Fitting an antibody Fv to a trigger factor domain protein

An arginine stands out from a loop of the target, a bacterial protein containing a trigger factor ribosome-binding domain, and meets both chains of the Fv. All structures and binding changes here come from computer prediction, not the bench.

Target: MIDISFEINGRRVDPHRMQDALEGAVLQSVKEKITSKIRNIRDQKTGLPPKIRVKGTSIRNLSFDIEGSEEVIKLVKEKLK

Starting design: VH: QVQLKESGPGLVAPSQSLSITCTVSGFSFFLAVVNWVRQPPGKGLEWLGMIWFNGIASYNSALKSRLSISKDNSKSQVFLKMNSLHTDDTARYYCARIESSGNTYWGQGTTLTVSS VL: DIQMTQSPASLSASVGETVTITCRASGNINKYLAWYQQKQGKSPQLLVYYADRLVDGVPSRFSGSGSGTQYSLKINSLQPEDFGSYYCQHDGVFLDTFGGGTKLEIK

Backbone model:
């Protein structure tokens, strides 16, 4: 399973537990979009999937950080161009 | 590094249509939300609309009937179209994005003059 | 749509003075309010987001405050480089609205 976490204004959030349903739906859409692109990427040495941290000051200015080997990061960046 | 650049026609006659292209570089377009803002000479900022990473756009309600925002992810371009131009549409047109760090990235803007 | 009423429209003050610019929203915007500075001939620059969070590199003499429908930008000890226009912006999920702007002129 791909590890995707969300941080808004430096605080961890759960898309399923957002007070604003529209914000939750946006974050869920982001999770689905990322998963669909990178579901099969694994580190060849460890077999582990990448970790993705989605962050922003609001849901409108999201970006992502990729945690993994240099090889995995390169593959994810290409898929998420 | 991160850049946004607007390209448009400069001068257009009333009643015609405007098309402006925003070309972006230096950041992943995958999650980008891009805004359009205009500023008439000597006046304030007016938000026109935005387009989300999934292609859904929202618009300033006062202008919605005349506006269309779309994008081409493969070219990293966002398009603004405005129909039925009047002289009041004379302004500098910007595309803009706020990065997750709080840094803002605005294009330099392109001037549209609507004149007979 | 939310409407933003910004005041004053223009303001003249001396270097070293403290000024306050205000924005009122037509409905609760839950601190989704930003402040921008625009110097003559330049693109706008973000100063404050989420009502009271200062962007890195912005001088600490700038501060934002407010909740609900009432918001303020305070500039302590004005400097000559603070001359320009200021805008509040409600940055909602699907809609944005700018205030009318405040032109700050330094005496």
């Amino acid at each position: 399973m791909i590890d995707i976490s969300f941080e808004i204004n430096g605080r961890r959030v759960d898309p399923h537990r957002m007070q604003d349903a529209l914000e939750g739906a946006v974050l869920q859409s982001v999770k689905e979009k990322i998963t669909s692109k990178i579901r099969n990427i694994r580190d060849q040495k460890t077999g582990l999937p990448p970790k993705i941290r989605v962050k922003g000051t609001s849901i409108r200015n999201l970006s992502f950080d990729i945690e993994g080997s240099e090889e995995v990061i390169k593959l994810v960046k290409e898929k998420l161009k | 590094q991160v850049q946004l650049k607007e390209s448009g026609p400069g001068l257009v006659a009333p009643s015609q249509s405007l098309s402006i292209t925003c070309t972006v570089s230096g950041f992943s377009f995958f999650l980008a939300v891009v805004n359009w803002v205009r500023q008439p000479p000597g006046k304030g900022l007016e938000w026109l609309g935005m387009i989300w990473f999934n292609g859904i756009a929202s618009y300033n309600s006062a202008l919605k009937s005349r506006l269309s925002i779309s994008k081409d992810n493969s070219k990293s371009q966002v398009f603004l179209k405005m129909n039925s131009l009047h002289t009041d549409d004379t302004a500098r047109y910007y595309c803009a994005r706020i990065e997750s760090s709080g840094n803002t990235y605005w294009g330099q803007g392109t001037t549209l003059t609507v004149s007979s | 749509d939310i409407q933003m009423t910004q005041s004053p429209a223009s303001l003249s003050a001396s270097v070293g003075e403290t000024v306050t610019i205000t924005c009122r929203a037509s409905g609760n915007i839950n601190k989704y309010l930003a402040w921008y500075q625009q110097k003559q001939g330049k693109s706008p620059q973000l100063l404050v987001y989420y009502a009271d969070r200062l962007v890195d590199g912005v001088p600490s003499r700038f501060s934002g405050s407010g909740s609900g429908t009432q918001y303020s930008l305070k500039i302590n000890s004005l400097q000559p480089e603070d001359f320009g226009s200021y805008y509040c912006q409600h940055d909602g999920v699907f809609l944005d609205t700018f205030g009318g702007g405040t032109k700050l002129e330094i005496k």

Numbering runs sequentially along each chain. Binder residues are marked VH or VL; unmarked residues, such as that arginine, R60, are the target's.

VH S28 and VH F30 in CDR-H1 touch F64 and the helical K33, I34, K37 and L80, while VL R53 hydrogen-bonds to the N9 backbone. Is VH S28H/F30H with VL R53Y worth pursuing?

Result: No, predicted binding is far worse, and no reliable pose emerges. Polar histidine may suit the helical patch poorly, but the three edits cannot be separated.

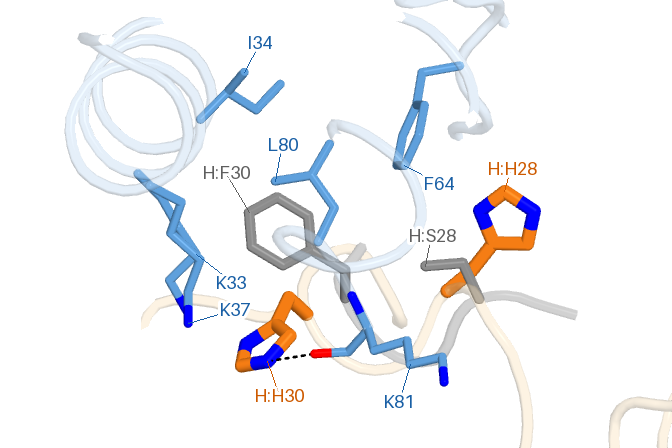
VH S28H/F30H near K33, I34, K37, F64 and L80, with old side chains gray, new ones orange and target residues blue. In every panel, a dashed line is a polar contact in that particular model; the discussion ignores those that don't recur across predictions.

VH I98 in CDR-H3 rests against N61. Would dropping VH I98L mean missing a better binder?

Result: No, predicted binding declines. Leucine trades that packing for a backbone hydrogen bond to R60, and VH L31 loses L62 and S63. Branching near the backbone may help shape this loop.

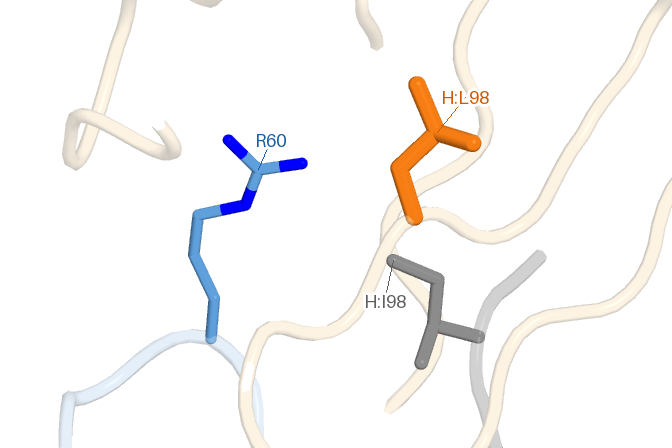
VH I98L near R60, with the old binder laid onto the new pose.

What should VH F30M/I98N, at the helical patch and beside N61, do to binding?

Result: Probably weaken it. Methionine keeps the phenylalanine's partners and adds F64, while asparagine only grazes R60 and N61. Lost packing at VH 98 is a plausible cause, though not isolated.

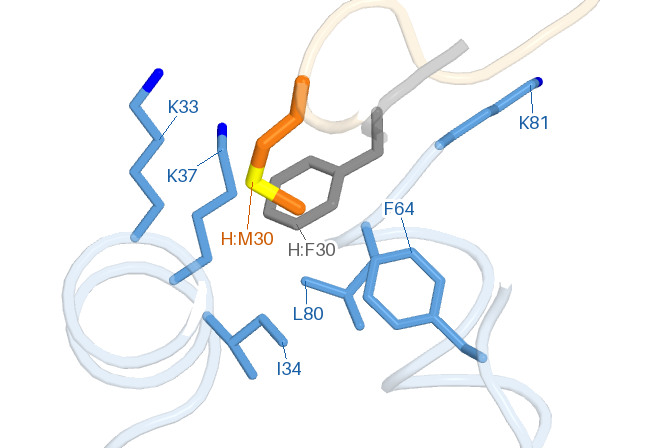
VH F30M among K33, I34, K37, F64 and L80.

VL Y32 in CDR-L1 hydrogen-bonds to E23. Does VL Y32E make a weaker binder?

Result: Yes, it is predicted to be weaker, with no dependable pose. Placing one carboxylate near another probably turns attraction into repulsion.

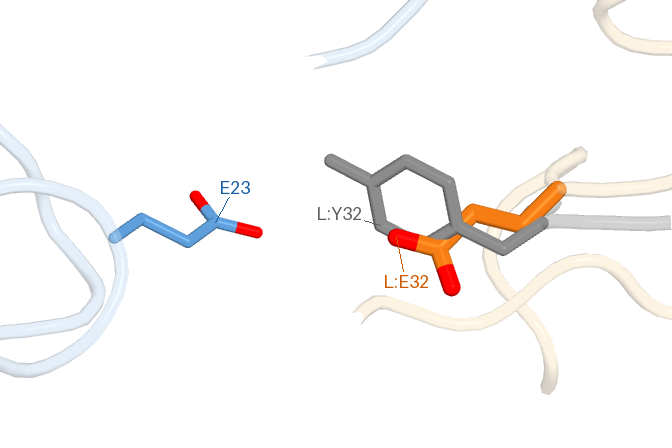
VL Y32E near E23.

VH E99 in CDR-H3 only brushes N61. Is VH E99T worth pursuing?

Result: Not for binding, which is predicted to stay about the same. Threonine's backbone hydrogen-bonds to N61, to little apparent benefit.

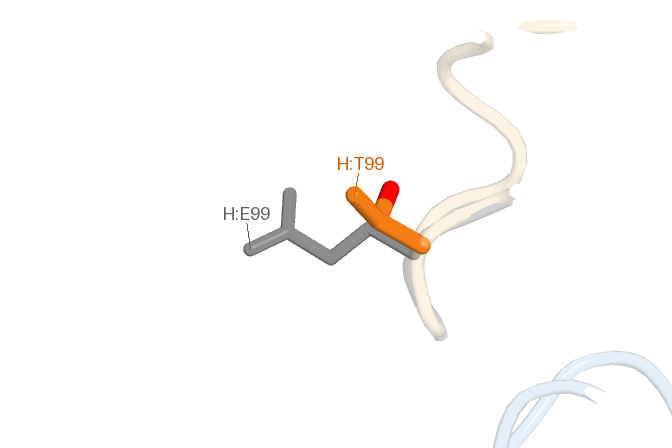
VH E99T, with no target residue close enough to draw.

VH S100 touches K55 and hydrogen-bonds to N61 and S63, VH S101 grazes T57, and VL V93 in CDR-L3 lies against I59. Would dropping VH S100G/S101N with VL V93L mean missing a better binder?

Result: Yes, predicted binding improves, and this becomes the working design. The glycine backbone bonds to T57, N61 and S63, asparagine still grazes T57, and leucine covers both L22 and I59. A closer backbone fit and more hydrophobic contact may both contribute.

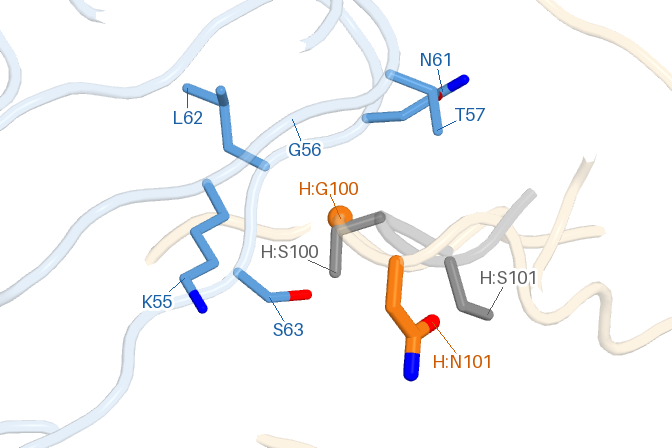
VH S100G/S101N beside K55, T57, N61 and S63.

VH G102 in CDR-H3 just reaches T57. What should VH G102A do to binding?

Result: Probably weaken it. Alanine makes no lasting contact, and the hydrogen bonds from VH R97 to S63 and VH G100 to T57 disappear. The methyl group may shift the loop in this setting.

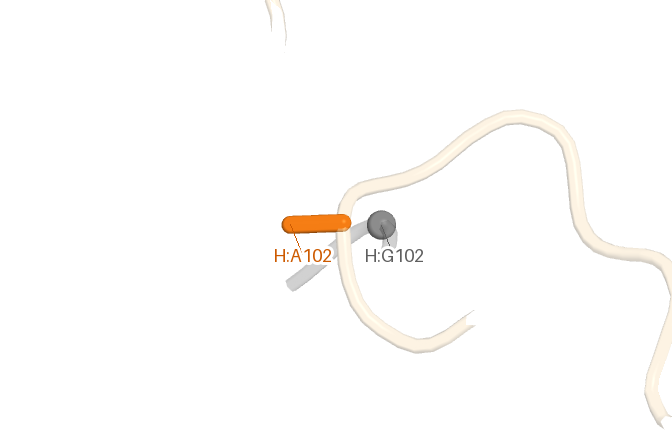
VH G102A, with the old binder laid onto the new pose and no target residue close enough to draw.

VH E99 now skims T57, N61 and S63. Does VH E99D make a weaker binder?

Result: No, it is predicted to be stronger, and the edit is kept. Aspartate touches the target just as lightly, but VH N101 gains a hydrogen bond to K55 while VH G100 loses its bond to T57. The benefit is probably indirect, through loop shape.

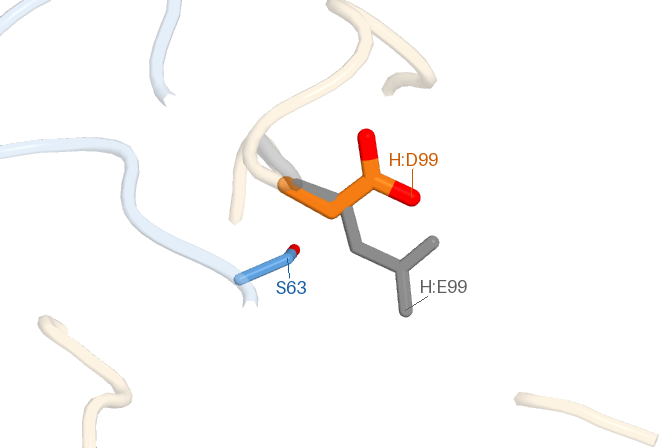
VH E99D near S63.

VH I98 still leans on N61. Is VH I98V worth pursuing?

Result: Not for binding, predicted to be about the same, so isoleucine stays. Valine preserves the contact. Unlike leucine and asparagine, it shares isoleucine's beta branch, which may be what matters.

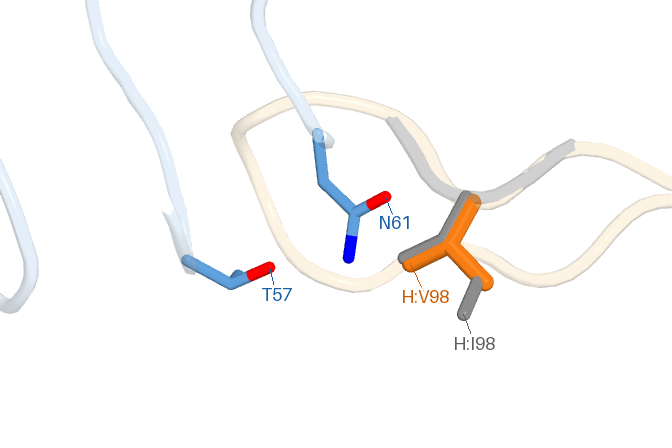
VH I98V beside T57 and N61.

VL D91 in CDR-L3 makes only glancing contact with S58, R60 and N61. Would dropping VL D91W mean missing a better binder?

Result: Yes, predicted binding improves, and it joins the working design. Tryptophan settles against T57, and the VH D99 backbone bonds to that same residue. Filling an underused space seems to outweigh the hydrogen bonds lost from VH N35 to R60 and VH R97 to S63.

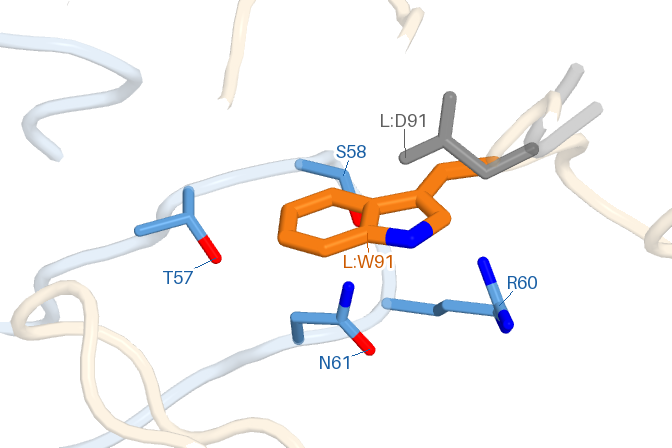
VL D91W among T57, S58, R60 and N61.

VH F53 in CDR-H2 touches V30 and K33, the VH G100 backbone bonds to S63, and VL D96 forms a salt bridge with R60. What should VH F53M/G100R with VL D96E do to binding?

Result: Probably weaken it greatly, and no trustworthy pose is found. Arginine could crowd the strand near K55, or the longer acid could misplace the salt bridge, but the cause is unresolved.

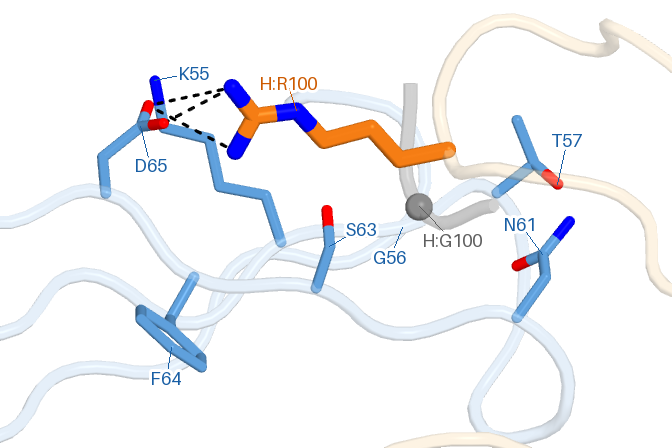
VH G100R near K55, T57, N61 and S63.

With VH F53 still on V30 and K33, and VH G102 grazing T57, does VH F53W/G102A make a weaker binder?

Result: No, it is predicted to be stronger, and both edits carry forward. Tryptophan adds V26, R60 and L62, spanning helix and loop, while alanine only brushes T57. Since alanine alone hurt an earlier design, the larger ring is the likelier source, though it is untested alone.

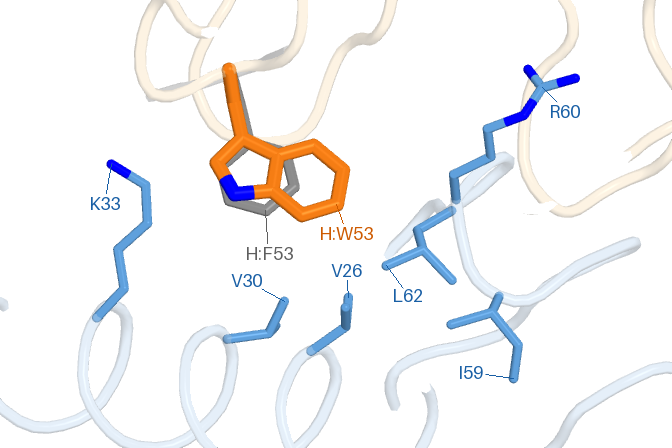
VH F53W among V26, V30, K33, R60 and L62.

VH S28 now touches K81, VL L93 covers L22, E23 and I59, and VL D96 pairs with R60. Is VH S28L with VL L93F/D96Y worth pursuing?

Result: No, predicted binding is far worse. Leucine moves to F64, phenylalanine adds V26, and tyrosine lies against R60 and hydrogen-bonds to it. The extra contact may fail to repay the lost salt bridge.

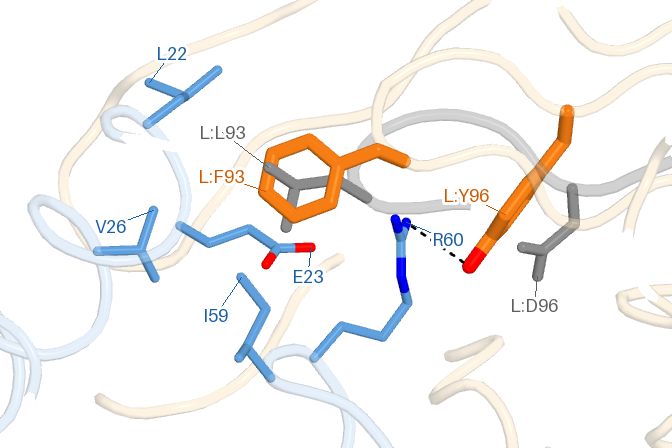
VL L93F/D96Y near L22, E23, V26, I59 and R60.

VH A102 brushes T57, the VL G92 backbone bonds to R60, and VL L93 covers L22, E23 and I59. Would dropping VH A102K with VL G92H/L93R mean missing a better binder?

Result: No, predicted binding falls sharply. Lysine finds no steady partner, histidine keeps the backbone bond, and arginine forms a salt bridge with E23 but leaves L22. VH W53 also loses R60, so disturbed packing may outweigh the new charge pair.

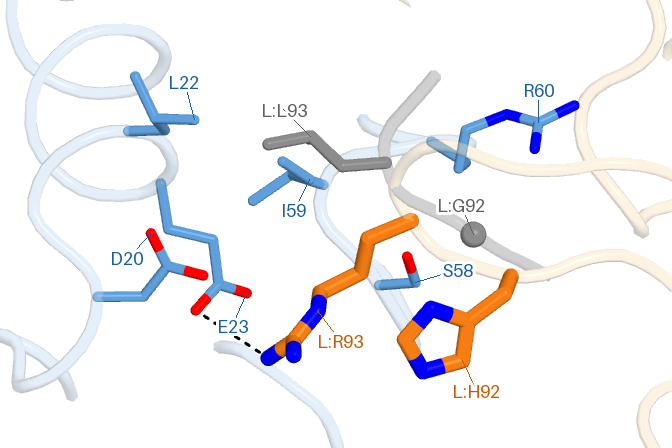
VL G92H/L93R near L22, E23, I59 and R60.

VH G100 bonds to S63, VH T104 has no lasting target contact, and VL F94 rests on L22. What should VH G100S/T104S with VL F94Y do to binding?

Result: Probably weaken it greatly. VH S100 touches K55, L62 and S63, VH S104 stays clear, and VL Y94 keeps L22. VH W52 loses V26 and VH W53 loses R60, suggesting a shifted fit that cannot be pinned on one edit.

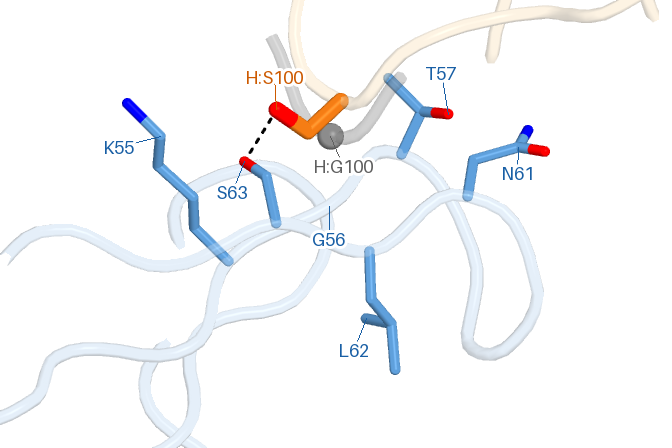
VH G100S beside K55, L62 and S63.

The best design carries VH F53W/E99D/S100G/S101N/G102A and VL D91W/V93L. It is predicted to bind far better than the start, with a confidently modelled interface.

Final design: VH: QVQLKESGPGLVAPSQSLSITCTVSGFSFFLAVVNWVRQPPGKGLEWLGMIWWNGIASYNSALKSRLSISKDNSKSQVFLKMNSLHTDDTARYYCARIDGNANTYWGQGTTLTVSS VL: DIQMTQSPASLSASVGETVTITCRASGNINKYLAWYQQKQGKSPQLLVYYADRLVDGVPSRFSGSGSGTQYSLKINSLQPEDFGSYYCQHWGLFLDTFGGGTKLEIK

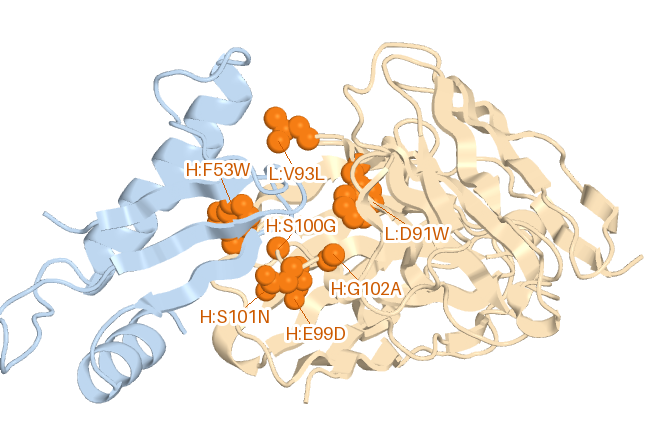
The whole final complex, target pale blue and binder pale orange, with changed side chains as orange spheres.

The predictions favor enclosing R60 with VH V33, M50, W52 and W53 and pairing it with aspartate at VL 96. On the helices they favor hydrophobic side chains: aromatics at VH 30 and VH 53, and leucine at VL 93 over L22 and I59. Along K55 to S63, they favor tryptophan at VL 91, a beta-branched hydrophobe at VH 98, aspartate at VH 99 and glycine at VH 100.

They disfavor an acid at VL 32, facing E23, and leucine at VH 98. Replacing VL D96 or VL L93, or enlarging VH G100, also looks risky, although those changes come only in combination with others.